The target was a bacterial DUF2913 domain-containing protein.

Target sequence: MSDITYNQAVLEFAIAGLEALSEASAKSSSVRTPAAESHFLCSWMVTALKQRTFSKLVADDLTLWIRQGRSMGAGAELKMLLEKIKAQYSYISDKQAGLGQSLNAMLTELEGQEWIVITDQEVTKKLKLDSDGCNSLVISDEQYSQRIEGDEIIKPITLYVRADETEFAQIAYRHDLLLSPGNKKSSLIKHHKAYQVWPKNLQPALTILQAL

Starting nanobody binder (numbered sequentially, like the target): QVQLQESGGGLVQPGGSLRLSCAASGFTFSIYAVGWFRQAPGKEREFVAASDWSGTATNYADSVKGRFTISTDNAKNTVYLQMNSLNSGDTAVYYCAARLRPRGSARSAEYYDYWGQGTQVTVSS

All structures and outcomes below are computational predictions, and none was measured in the laboratory.

## Variant 1

Mutation of D to N at binder position 52 was predicted to be detrimental. D52, in CDR2, had rested against A105 and T108 of a target helix, and the variant could not be placed reliably. The amide preserves size while removing charge, which suggested that the carboxylate mattered, although it formed no salt bridge with the target.

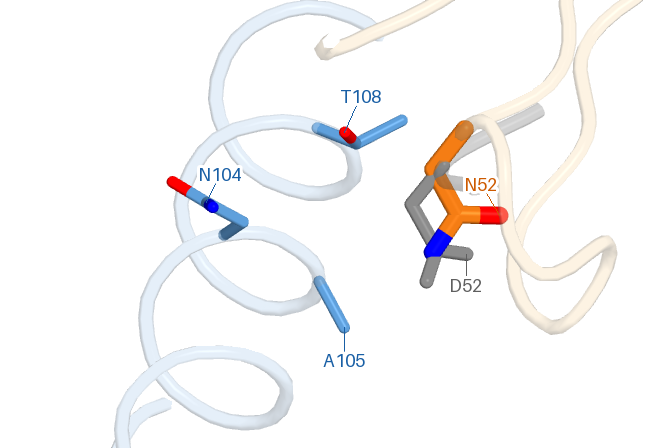
D to N at position 52 near target N104, A105 and T108, with the old side chain gray, the new one orange and target residues blue, as in all close-ups. Each close-up shows one of several predicted models, with close polar atoms joined by dashes; only those that persist from model to model count as bonds in the text.

## Variant 2

Together, Y to M at position 32 and R to I at position 101 lowered predicted binding. Y32, in CDR1, had contacted target N104, L107 and E111 and hydrogen-bonded to T108 and E111. R101, in CDR3, had formed a salt bridge with target D141, bonded to the T119 backbone and lain against Y144. Neither replacement could supply those polar interactions. No dependable pose emerged, and the two effects were inseparable.

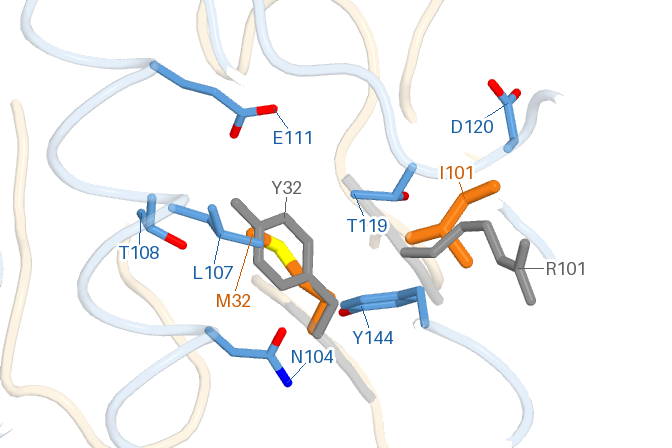
Y to M at position 32 and R to I at position 101, with target N104, L107, T108, E111, T119 and Y144.

## Variant 3

For this binder, G in place of Y at position 32 hindered modelled binding, and the pose became uncertain. Glycine removed both the ring that met target N104 and L107 and the hydroxyl available to T108 and E111, probably leaving this stretch of helix poorly covered.

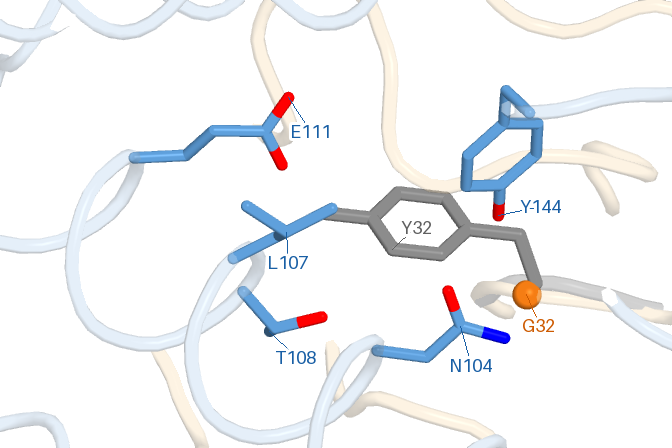
Y to G at position 32, overlaid on the earlier pose, with target N104, L107, T108 and E111.

## Variant 4

The variant carrying S to H at position 54 was predicted to bind more tightly than the starting nanobody and became the working design. In CDR2, serine had only grazed target Q101, whereas histidine settled against it. The larger, polar ring plausibly bridged a gap that serine left open.

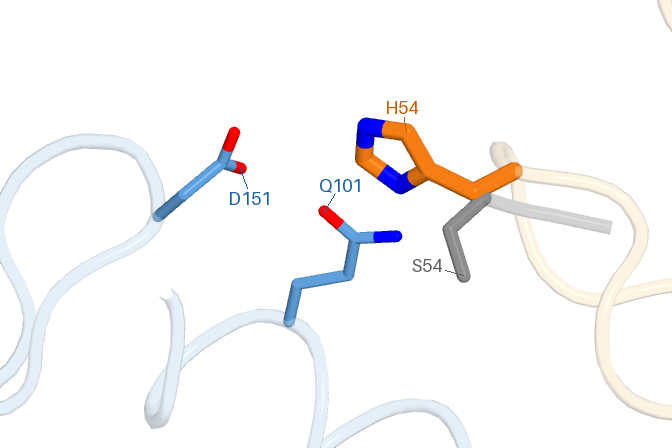
S to H at position 54, with target Q101 and D151.

## Variant 5

The combination of D to L at position 52 and A to Y at position 106 was computed to be highly detrimental. Binder D52 had lain against target A105 and T108, and A106, in CDR3, against target E111. The variant had no well-defined placement. Lost charge at 52 or crowding at 106 could each have been responsible.

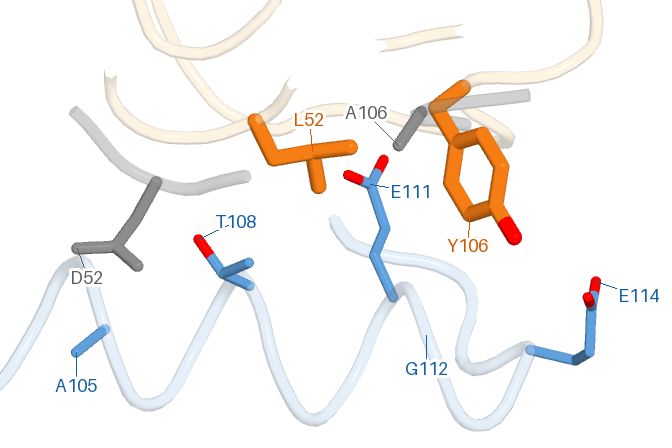
D to L at position 52 and A to Y at position 106, with target A105, T108 and E111.

## Variant 6

Y to F at position 32, paired with H to S at position 54, pushed predicted binding downward and left the pose unresolved. Phenylalanine kept the ring but lacked the hydroxyl for bonding to target T108 and E111, while serine undid the mutation that had improved contact with target Q101. The cost of losing the hydroxyl was therefore not isolated.

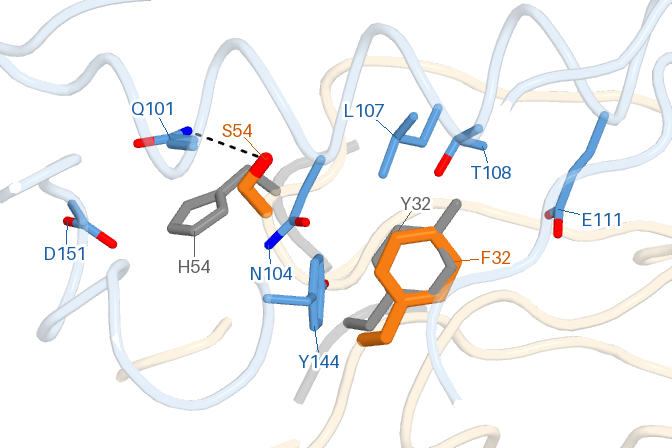
Y to F at position 32 and H to S at position 54, with target Q101, T108, E111 and D151.

## Variant 7

Introducing D to Y at position 52 and P to Y at position 102 severely hindered modelled binding. P102, in CDR3, had nestled among target L107, V117, T119 and Y144, with its backbone hydrogen-bonded to T119. No credible pose was obtained. Tyrosine may have been too bulky there or at position 52, beside target A105 and T108, and losing proline may also have loosened the loop.

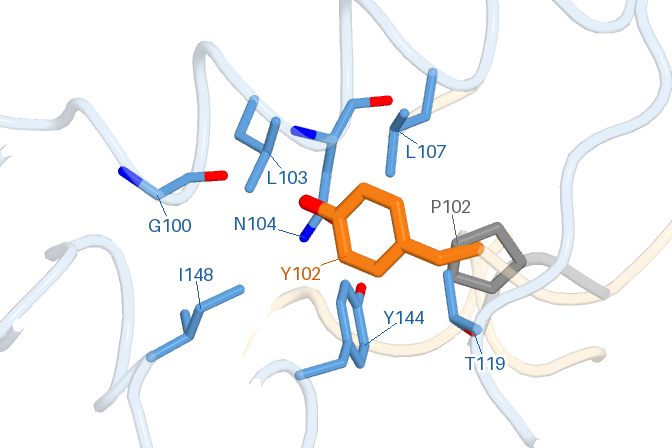
P to Y at position 102, overlaid on the earlier pose, with target L107, T119 and Y144.

## Variant 8

With N to H at position 59, the binder was expected to hold the target far more tightly than the working design, which it replaced. Both CDR2 residues lay against target G112, and the backbone hydrogen bond from binder G104 to target V117 was lost. A flat ring might cover the exposed backbone of a glycine well, but the contacts did not explain so large a gain.

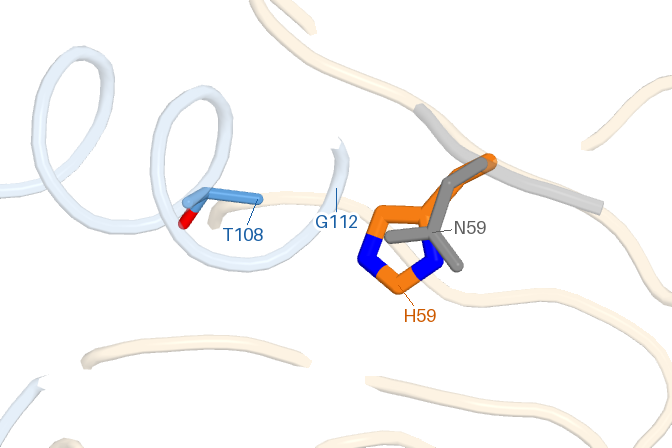
N to H at position 59, with target T108 and G112.

## Variant 9

R to L at position 101 with R to H at position 103 was predicted to be strongly detrimental, and no reliable complex formed in the model. In the working design, binder R101 contacted target D120 and Y144, paired with D141 and hydrogen-bonded to S145, while R103 also rested on D120. Removing two long, positive side chains probably suited this acidic patch poorly, though their individual shares were unknown.

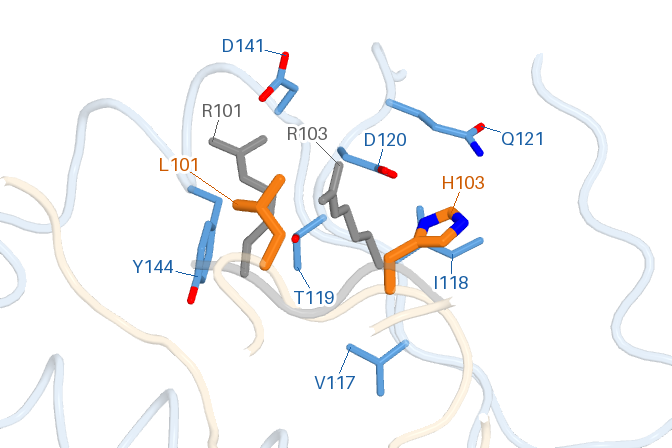
R to L at position 101 and R to H at position 103, with target D120, D141 and Y144.

## Variant 10

Changing A to S at position 57 drove predicted binding sharply downward. The CDR2 alanine had sat against target T108 and E109. The variant adopted a different pose, in which serine merely brushed target Q121. The original site may have had little tolerance for an added hydroxyl, which is costly to bury without a partner.

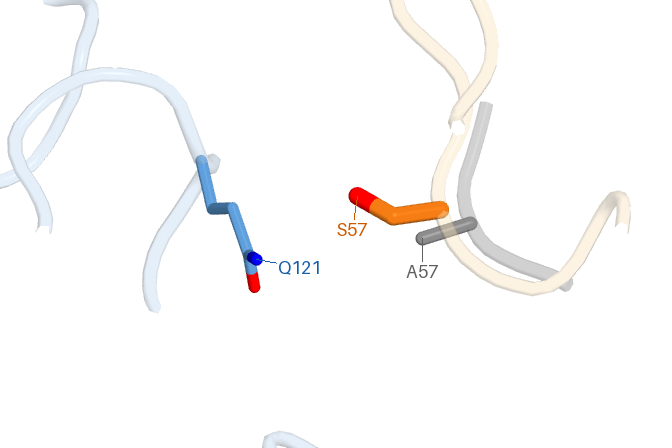
A to S at position 57, with the old binder overlaid on the new pose beside target Q121.

## Variant 11

For this binder, D to E at position 52 greatly hindered computed binding. Glutamate retained the charge but added a methylene beside target A105 and T108, and its placement could not be established. Since asparagine had also fared worse, the site appeared to need both the short reach and the carboxylate of aspartate.

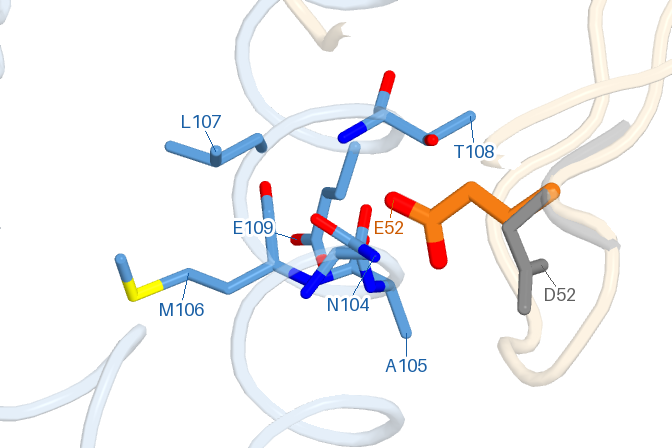
D to E at position 52, overlaid on the earlier pose, with target A105, T108 and E109.

## Variant 12

The variant with R to K at position 101 and P to E at position 102 was predicted to bind far less tightly than the working design and lacked a trustworthy pose. Lysine kept the charge but not the broad guanidinium suited to engaging target D141 and S145. Glutamate put a flexible, charged residue where proline had fitted against target V117, T119 and Y144. Either could have caused the loss.

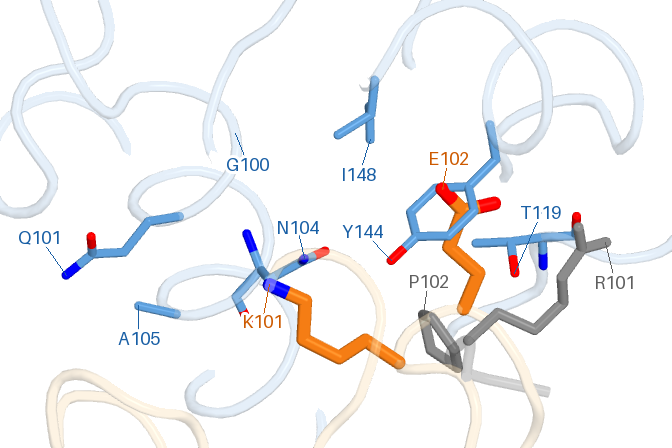
R to K at position 101 and P to E at position 102, overlaid on the earlier pose, with target T119 and Y144.

## Variant 13

Combining R to G at position 101 with G to V at position 104 was modelled as highly detrimental, with no settled pose. The first mutation removed the side chain serving target D120, D141, Y144 and S145. The second added a β-branched residue where glycine had only skimmed target E111 and V117, possibly distorting CDR3. Their contributions could not be distinguished.

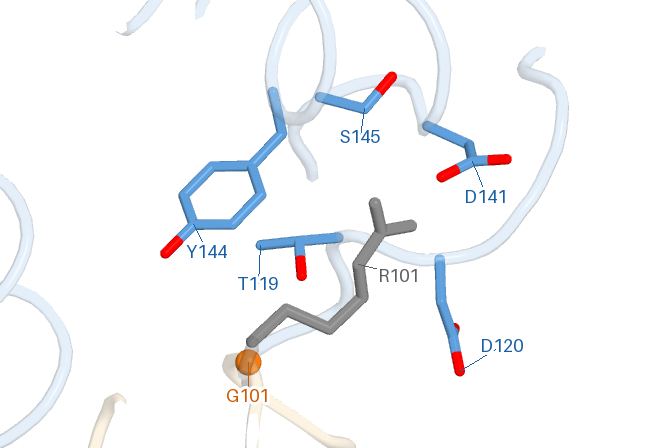
R to G at position 101, with target D120, D141, Y144 and S145.

## Variant 14

Mutation of T to I at position 56 moved predicted binding upward and was carried into the working design. Threonine, in CDR2, had contacted target A105, and isoleucine reached Q101 as well. It kept the branched shape while adding nonpolar surface, which probably suited the alanine methyl and the aliphatic part of the glutamine.

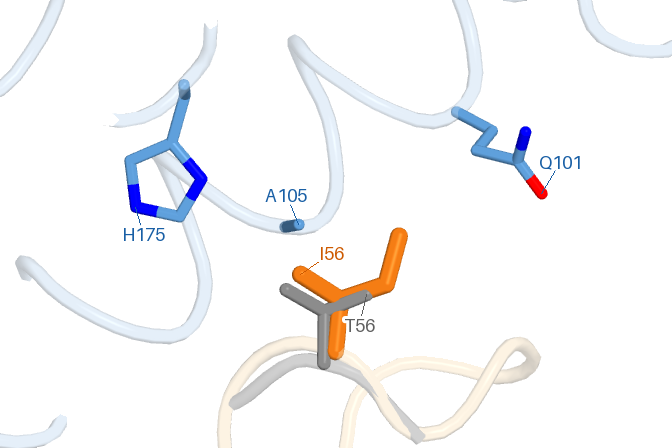
T to I at position 56, with target Q101 and A105.

## Variant 15

In this background, H to S at position 54 hindered modelled binding. Histidine had by now gained hydrogen bonds to target Q101 and D151. Serine preserved the contact and bond with Q101 but lost D151. Together with variant 4, this suggested that the longer reach of histidine was useful.

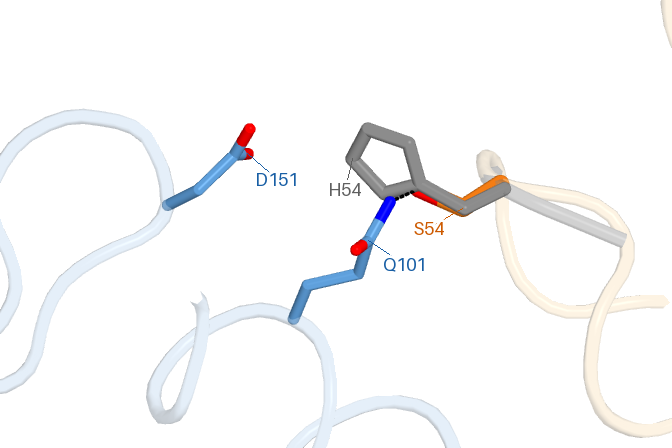
H to S at position 54, with target Q101 and D151.

## Variant 16

The variant bearing F to S at position 29 and G to K at position 104 was predicted to bind more tightly than the working design and took its place. Position 29, in CDR1, made no persistent target contact before or after. Binder K104 restored the backbone hydrogen bond to the target strand at V117, while Y32 lost its close packing with target E111. Lysine may have steadied the loop, since the new bond did not involve its side chain, but neither mutation was tested alone.

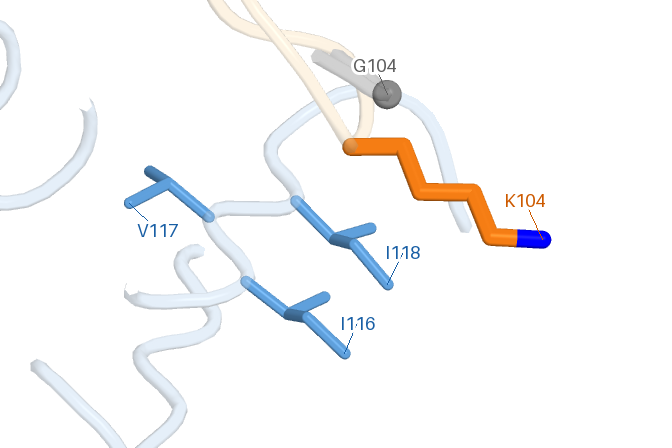
G to K at position 104, with target I116, V117 and I118.

## Variant 17

R to F at position 101 was computed to be detrimental. Phenylalanine still lay against target D120 and Y144 but gave up the salt bridge to D141 and the hydrogen bond to S145. Binder P102 also lost a backbone bond to target T119, although Y32 regained its packing with E111. Covering this patch apparently did not compensate for losing the polar interactions.

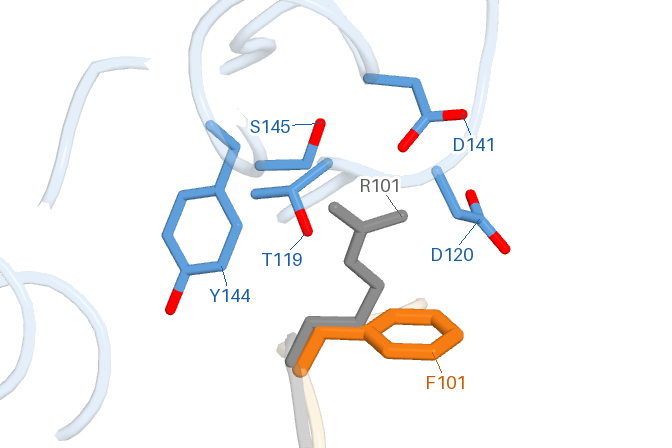
R to F at position 101, with target D120, D141, Y144 and S145.

## Final design and target preferences

Variant 16 was the best design overall, with a confidently modelled interface and far better predicted binding than the start. It carried F to S at position 29, S to H at 54, T to I at 56, N to H at 59 and G to K at 104.

Final sequence: QVQLQESGGGLVQPGGSLRLSCAASGFTSSIYAVGWFRQAPGKEREFVAASDWHGIATHYADSVKGRFTISTDNAKNTVYLQMNSLNSGDTAVYYCAARLRPRKSARSAEYYDYWGQGTQVTVSS

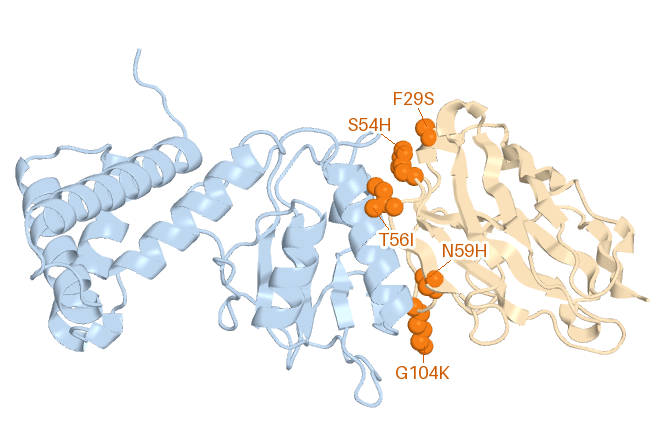
The final complex, with the target pale blue, the binder pale orange and side chains differing from the start as orange spheres.

Along the target helix from Q101 to G112, the predictions favored a hydrogen-bonding aromatic at binder position 32, a short acid at 52 and a small nonpolar residue at 57, met by Y, D and A. The gains came mostly from somewhat larger CDR2 side chains: histidine at 54 reaching target Q101 and D151, isoleucine at 56 covering Q101 and A105, and histidine at 59 over G112.

In CDR3, the predictions favored arginine at 101 for target D141 and S145. The best design also paired binder R99 with target E111 and R103 with D120, and used the backbones of P102 and K104 to bond to target T119 and V117. Support for those four residues, and for the small A106, came from contacts or combined mutations only.

The predictions argued against removing the side chain at binder position 32, neutralizing or lengthening D52, shrinking H54 to serine, adding a hydroxyl at 57, or trading the charge of R101 for nonpolar bulk.